Client: What is the target, and where does the antibody sit on it?

Consultant: It is a plasmid stabilization protein from Verrucomicrobiae, possibly just one domain. The site spans an N-terminal strand and neighbouring helices, with acidic residues around a hydrophobic patch.

Client: Here is the target: MLDFQFHPEADREADHEFDYLRIHGGDIVASRFLDALEHAIHSCRSHPLLYRMFDKNIRRVILHKPFGEYYLPFVVLDKTIYILAVAHAKRKPFYWRDRLGDTKSL

And the starting antibody Fv: VH: QVQLVQSGAEMKKPGSSVKVSCKASGGSFISREFDWVRQAPGQGLEWMGGILPLLREAKYAEKFQGRLTITADRATNTAYMELSSLRFEDTAIYYCARDAKYTIGSPYFDYWGQGTLVTVSS VL: DIVMTQSPLSLPVTPGEPASISCRSNQSLVRNNGKTLLNWYLQRPGQSPQVLIYFASNRYPGVPDRFSGSGSGTDFTLKISRVEAEDVGVYYCMQSLQIPYTFGPGTKVDIK

A model of the two together, with the target as the first chain:
Amino acid sequence: MLDFQFHPEADREADHEFDYLRIHGGDIVASRFLDALEHAIHSCRSHPLLYRMFDKNIRRVILHKPFGEYYLPFVVLDKTIYILAVAHAKRKPFYWRDRLGDTKSL
Amino acid sequence: QVQLVQSGAEMKKPGSSVKVSCKASGGSFISREFDWVRQAPGQGLEWMGGILPLLREAKYAEKFQGRLTITADRATNTAYMELSSLRFEDTAIYYCARDAKYTIGSPYFDYWGQGTLVTVSS
Amino acid sequence: DIVMTQSPLSLPVTPGEPASISCRSNQSLVRNNGKTLLNWYLQRPGQSPQVLIYFASNRYPGVPDRFSGSGSGTDFTLKISRVEAEDVGVYYCMQSLQIPYTFGPGTKVDIK
């Protein structure tokens, strides 16, 4: 499996969504979100090329139900999965695209 | 504000086990590595191992492999270490520490717990 | 294992004076991306360690600018431009290039 890294804003988004779901949906819902997130990250680390490019070199993995409104845009750099966002589909499309420039400061 | 709060001091017999907890609050838990570092009386710091709670991936210094287990409970934001087959030389203060970085490996520790004294005596 | 050494092991200072602590590794700490994986911590008496410098020369936010780190490869220096009473404690360097991550033996800084 490849290594992975969160963009700092993706890390913040993961924590925020977990906290939001725990407060408003309870511990069980929040735990399932983390399991879906874990599964998505393991999947893209194991089989990154199965996720088609949808914006230049950026790929995405969609979290399994009931979290299908969440997706992880990512790139593969030097055998590392770089996760640009923990994104909700209702947010502006590609709001995380500028984060790709931050991968050069890794 | 980020805080790491550890469980209280332990008195243990040789051959027994100890489990130390480290509860994180006020900051990121799931996407940060949490590591264990010990300090024997009058000695320096020794890294033991760490875990990334999101992926439940633990790694260990070779000298502790076989008797050290590091786990995380993502529901309670708590990391644990359990050291078995305790010896007199395991007497130390055990610290948990959080990796400041968002990546696996190559940590530097921005927050530390208050430490847990484990005393191994007969 | 990467062996870390420090000198001096004990450093008495007068308040207001500069202090300099050396750290050496038996292997280069520079990774292929050019980052130097050497960090500095202070442990004040009775307290947990706290980070001062990461990646050889970067001051952690909130750390006073009287602290500075330098060096590359195998030789590193932590400097305190004007020592204050609150700077008393043991200073440790740590390499994070490869497991097991290892610390230097510590340099005890005391005010005379």

Consultant: H: and L: mark the antibody's heavy and light chains, each numbered sequentially; unprefixed residues are the target's. All structures and outcomes here are computed, with nothing made or measured.

Client: Trial 1 combines H:F29K, H:L55R, H:E57Q and L:K35W. What happens?

Consultant: It ranks lower than the start, with no reliable pose. In CDR-H2, H:Leu55 lies against Phe4, Glu38 and Ile41, and H:Glu57 pairs with Arg45. Losing hydrophobic packing and a salt bridge may hurt, but no change is isolated.

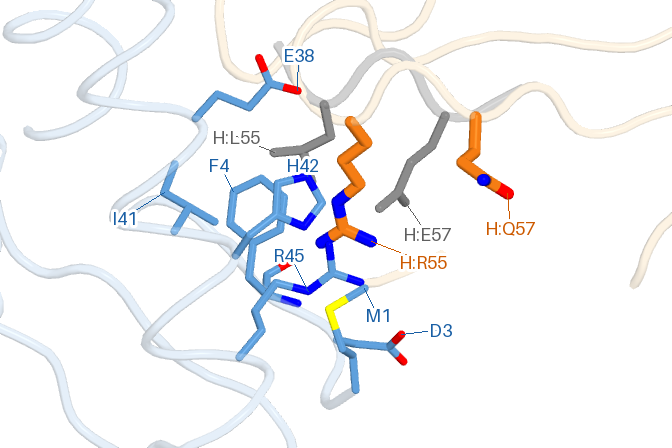
H:L55R and H:E57Q laid onto the earlier pose near Phe4, Ile41 and Arg45, with old side chains gray, new ones orange and target residues blue. Only one of the repeated predictions is pictured each time, with dashes for its possible hydrogen bonds; the text counts only contacts that most of the models share.

Client: And L:K35G alone, in trial 2?

Consultant: It ranks about level, so the start remains the working design. This CDR-L1 lysine's hydrogen bond to the Leu106 backbone disappears, which suggests it is dispensable.

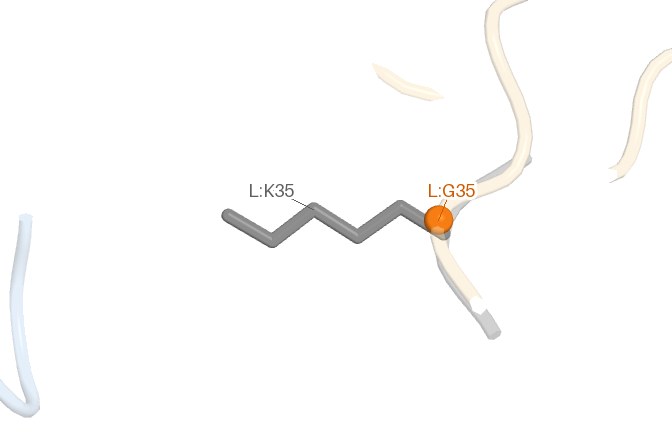
L:K35G, with the old binder laid onto the new pose and no target residue close enough to draw.

Client: Trial 3 is H:I30L.

Consultant: That ranks higher and becomes the working design. In CDR-H1, isoleucine touches only Leu34, while leucine also reaches Ala14 and Asp15. Branching farther from the backbone seems to fit better here, although H:Ser28 loses its hydrogen bond to Asp15.

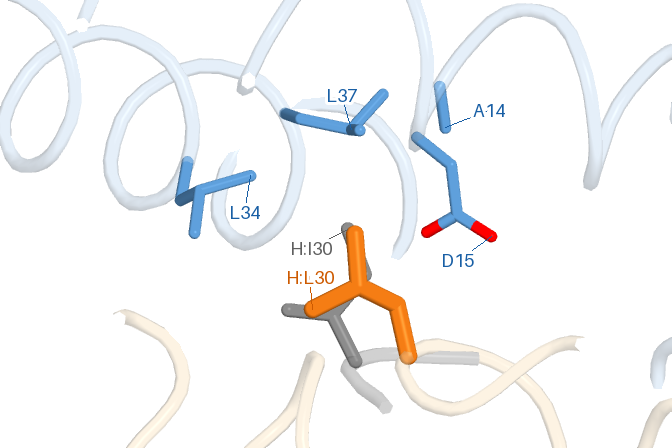
H:I30L beside Ala14, Asp15 and Leu34.

Client: What about H:E57K with H:T103S, trial 4?

Consultant: The pair ranks lower. Reversing the charge at H:57 removes the Arg45 salt bridge, and serine at H:103 in CDR-H3 keeps contact with Gln5 but drops threonine's hydrogen bond to the Phe4 backbone. Either loss could matter.

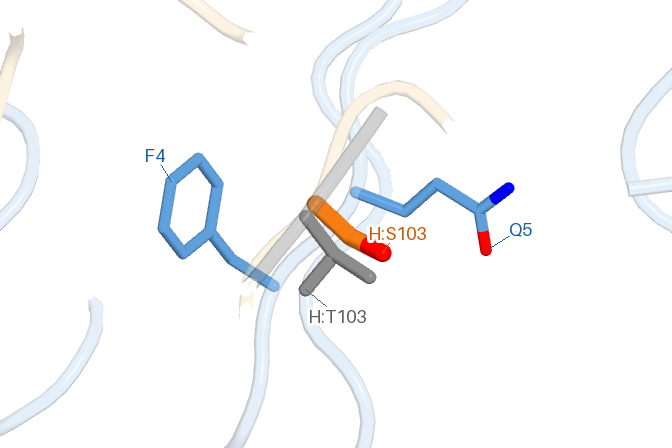
H:T103S beside Phe4 and Gln5.

Client: Trial 5 pairs H:S31N and H:L54H.

Consultant: It ranks far lower, and its placement is uncertain. H:Ser31 hydrogen-bonds to Asp11, and H:Leu54 nestles among Phe6, Leu37 and Ile41. Asparagine may crowd the first spot, or histidine may be too polar for the second.

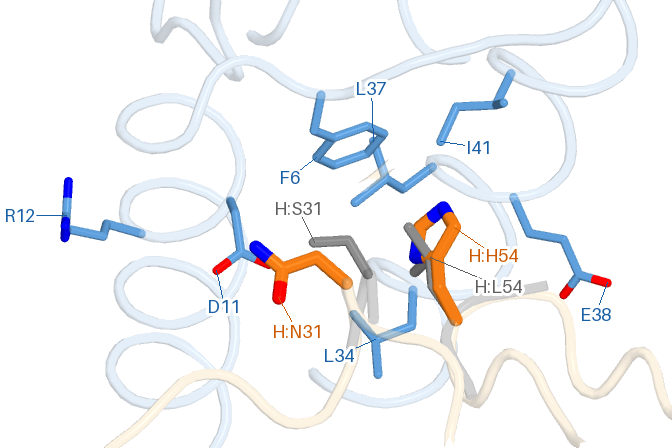
H:S31N and H:L54H laid onto the earlier pose near Phe6, Asp11, Leu37 and Ile41.

Client: How does H:L30D fare in trial 6?

Consultant: Far lower, without a dependable pose. Leucine's contacts are Ala14, Asp15 and Leu34, so aspartate probably both sacrifices hydrophobic packing and brings negative charge to an acidic surface.

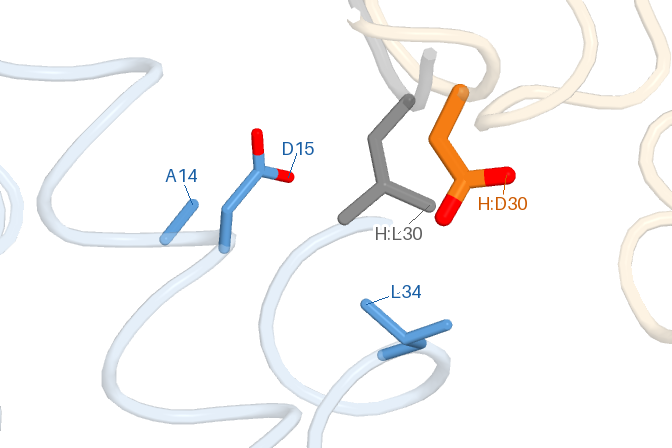
H:L30D near Ala14, Asp15 and Leu34.

Client: Trial 7 brings H:S31D, H:L54F, H:Y102K and H:I104L.

Consultant: This variant ranks far lower, and no trustworthy pose emerges. Aspartate replaces a hydrogen-bond partner of Asp11 and could repel it. H:Tyr102 also gives up the ring that rests against Phe6 and Pro8. The causes cannot be separated.

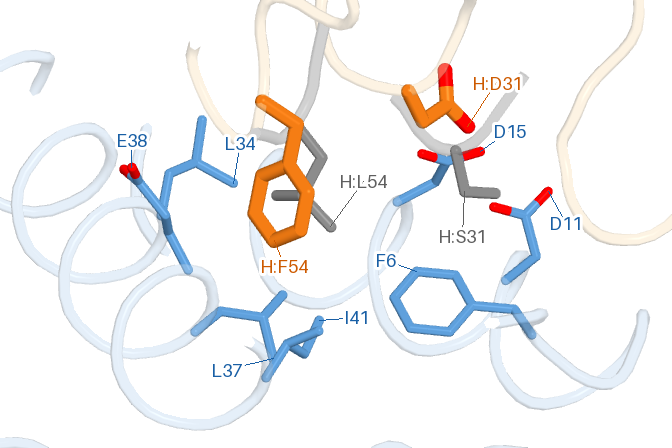
H:L54F and H:S31D near Phe6, Asp11, Leu37 and Ile41.

Client: And trial 8, H:S28N with H:T103Y?

Consultant: The ranking is lower. Asparagine keeps the Asp11 hydrogen bond and adds one from its backbone to Asp15. However, tyrosine loses threonine's bond to the Phe4 backbone, and H:Leu30 slips off Ala14 and Asp15, which may outweigh the gain.

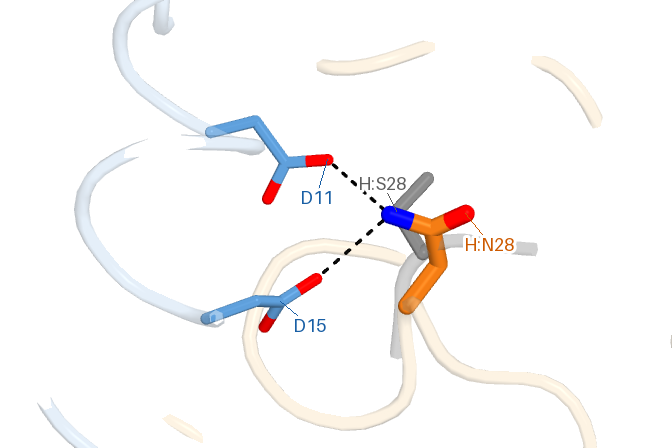
H:S28N beside Asp11 and Asp15.

Client: Trial 9 tries H:L30I and H:I104V.

Consultant: Together they rank lower. Valine sits against Phe4, which H:Ile104 only grazes, but H:Thr103 loses its bond to that residue's backbone. Isoleucine at H:30 again touches only Leu34, so undoing trial 3 may explain the drop.

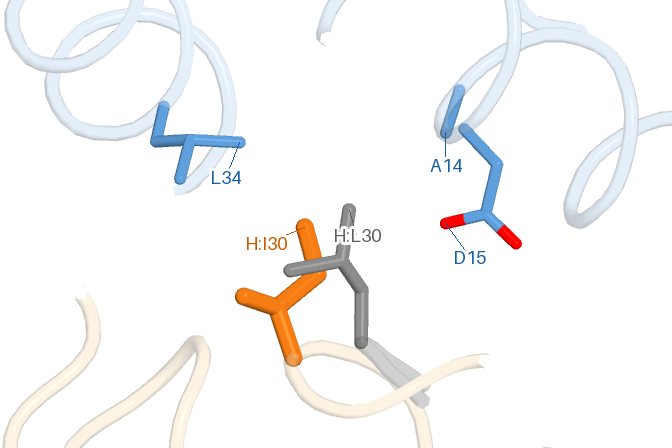
H:L30I near Ala14, Asp15 and Leu34.

Client: What of H:L30I, H:L52R, H:E57G and H:Y102S in trial 10?

Consultant: They rank far lower, leaving the pose unresolved. The changes replace a leucine lying against Phe4, the partner of Arg45 and the tyrosine beside Pro8. That may be too much to surrender together.

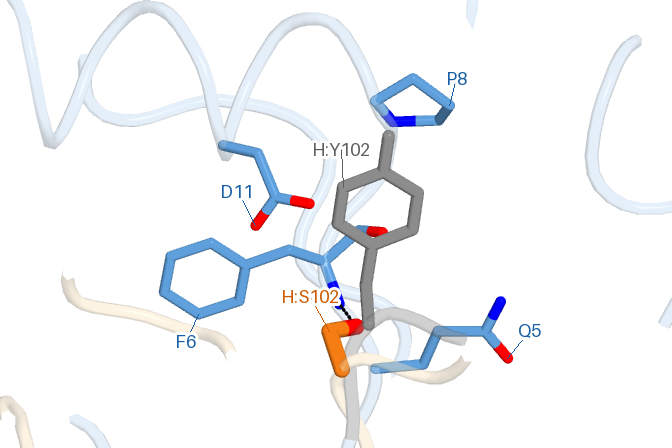
H:Y102S near Phe6, Pro8 and Asp11.

Client: Trial 11 has H:Y102R, H:T103G, H:I104S and H:G105T.

Consultant: It ranks far higher and is the new working design. H:Arg102 keeps tyrosine's backbone hydrogen bond with Phe6 and its Pro8 contact, and adds a salt bridge to Asp11. H:Gly103 only skims the target, but H:Ser104 hydrogen-bonds to Asp3 and pairs backbone to backbone with Phe4, while H:Thr105 newly touches Asp3. CDR-H3 appears to run along the target's strand, satisfying its exposed backbone groups. The credit belongs to the set.

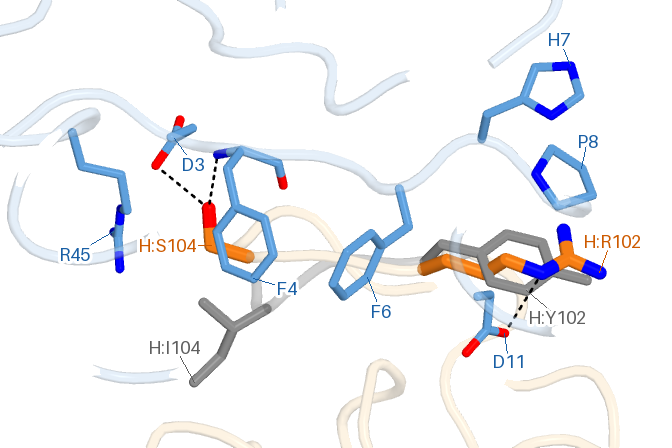
H:Y102R and H:I104S beside Asp3, Phe4, Phe6, Pro8 and Asp11.

Client: Trial 12 combines H:L30D and L:K35Y.

Consultant: The ranking falls far lower. Tyrosine trades the Leu106 hydrogen bond for packing against Ser105 and Leu106. Aspartate leaves Leu34 and lands near the like-charged Glu38; the pose shifts, and H:Ser28 and H:Ser31 lose Asp11. Given trial 6, aspartate is the likelier cause.

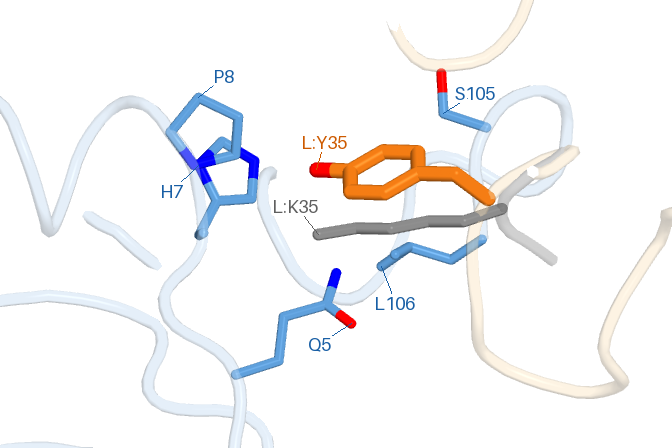
L:K35Y near Ser105 and Leu106, with the old binder laid onto the new pose.

Client: And H:R102K with H:S104N, trial 13?

Consultant: Those rank far lower. Lysine keeps the Asp11 salt bridge but misses Pro8; asparagine keeps the Phe4 backbone bonds but no longer hydrogen-bonds to Asp3. These modest differences do not fully explain so large a fall.

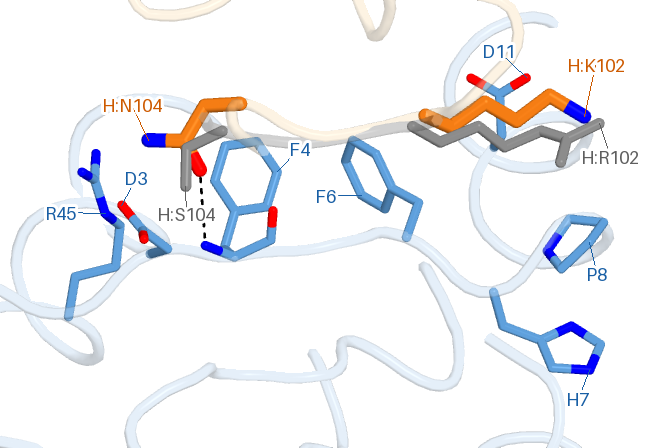
H:R102K and H:S104N beside Asp3, Phe4, Pro8 and Asp11.

Client: Trial 14 pairs H:L54W with H:R102K.

Consultant: It also ranks far lower. Tryptophan extends leucine's contacts to Glu38 and Ile41, and lysine bridges Asp11 and Asp15. Yet Pro8 is missed again, and both CDR-H1 serines lose Asp11. The bulky ring may displace that loop, or arginine's flat tip may matter beyond its charge.

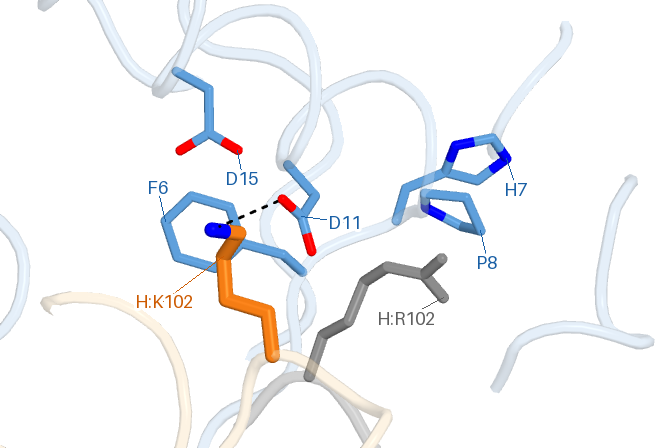
H:R102K near Phe6, Pro8, Asp11 and Asp15.

Client: Trial 15 is H:L55F, H:R56N, H:G103P and L:K35R.

Consultant: Far lower is the result, with no credible pose. Asparagine cannot replace H:Arg56's salt bridges to Asp35 and Glu38, phenylalanine may crowd Phe4, and proline could distort CDR-H3. None is singled out.

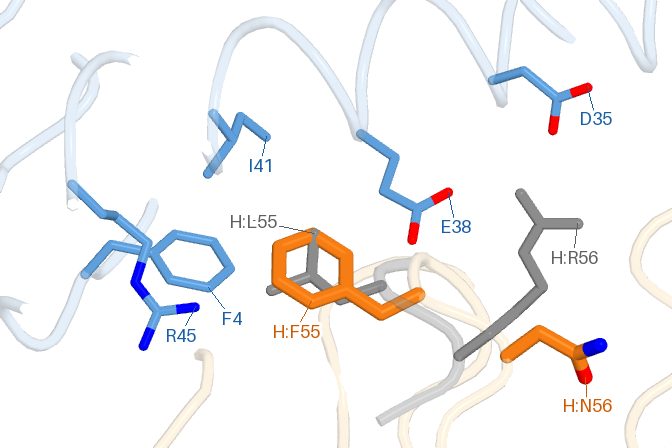
H:L55F and H:R56N near Phe4, Asp35, Glu38 and Ile41.

Client: What do H:R56P and H:S106P do in trial 16?

Consultant: They rank higher and carry forward into the working design. H:Pro56 gives up arginine's salt bridges, H:Glu57 loses Arg45, and H:Leu55 loses Glu38 and Ile41, while H:Pro106 merely brushes Asp3. Contacts do not explain the gain, though prolines may stiffen the loops. Those salt bridges appear unnecessary here.

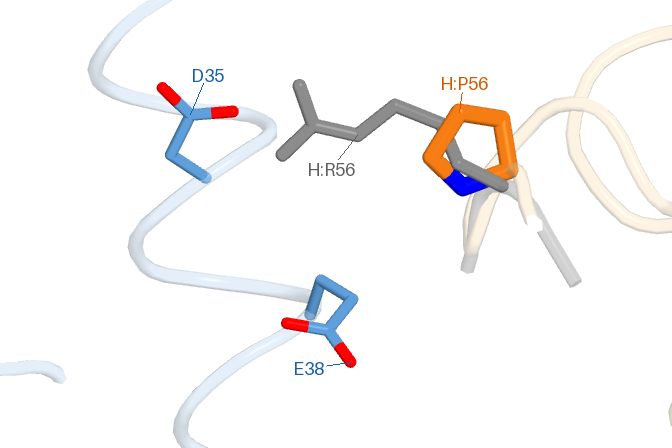
H:R56P near Asp35 and Glu38.

Client: Trial 17 is H:L30I alone.

Consultant: It ranks about the same, and leucine stays. Isoleucine keeps Leu34 but misses Phe18, which leucine now reaches; H:Leu54 picks up Leu34 and Glu38, perhaps compensating. Leucine's earlier advantage seems to depend on its surroundings.

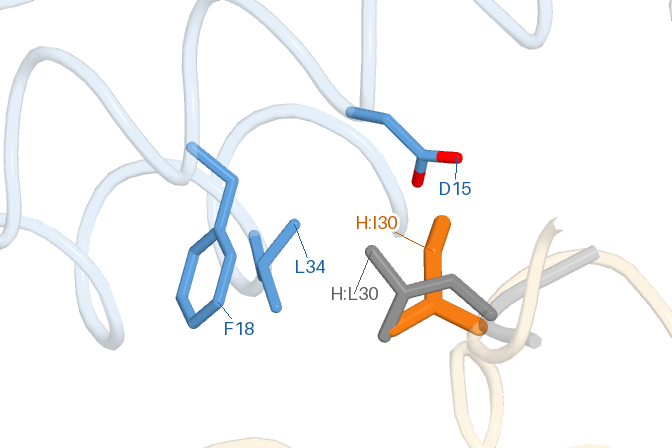
H:L30I near Asp15, Phe18 and Leu34.

Client: Which design is best overall?

Consultant: The one from trial 16, which ranks far higher than the start and has a confidently predicted interface. It carries H:I30L, H:R56P, H:Y102R, H:T103G, H:I104S, H:G105T and H:S106P.

Its sequence is: VH: QVQLVQSGAEMKKPGSSVKVSCKASGGSFLSREFDWVRQAPGQGLEWMGGILPLLPEAKYAEKFQGRLTITADRATNTAYMELSSLRFEDTAIYYCARDAKRGSTPPYFDYWGQGTLVTVSS VL: DIVMTQSPLSLPVTPGEPASISCRSNQSLVRNNGKTLLNWYLQRPGQSPQVLIYFASNRYPGVPDRFSGSGSGTDFTLKISRVEAEDVGVYYCMQSLQIPYTFGPGTKVDIK

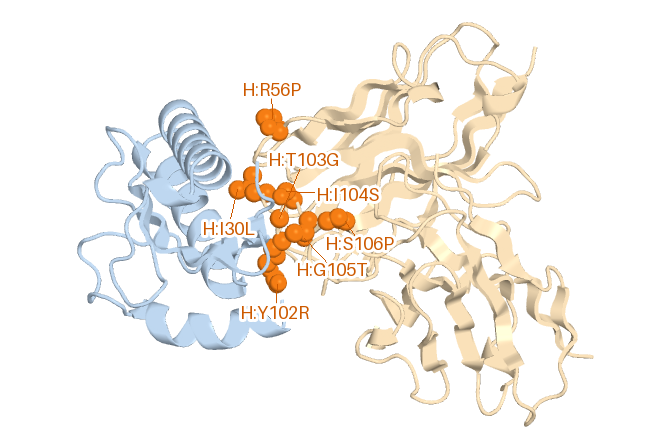
The final complex, target pale blue and binder pale orange, with side chains that differ from the start as orange spheres.

Client: So what does this target want from a binder?

Consultant: The predictions favor a CDR-H3 whose backbone pairs with Phe4 and Phe6, with arginine at H:102 meeting Pro8 and Asp11, then glycine, serine and threonine, the latter two engaging Asp3 and Gln5. Serines at H:28 and H:31 also hydrogen-bond to Asp11. Leucine or isoleucine at H:30 covers Leu34, and leucines at H:52, H:54 and H:55 cover Phe4, Phe6 and Leu37. Framework H:Arg74 pairs with Asp35 and L:Arg31 with Asp3, though neither is varied. Prolines at H:56 and H:106 help as a pair.

Above all, the predictions argue against aspartate at H:30. Lysine at H:102 and bulkier or charged replacements for the CDR-H2 leucines also look unfavorable, although they appear only alongside other changes.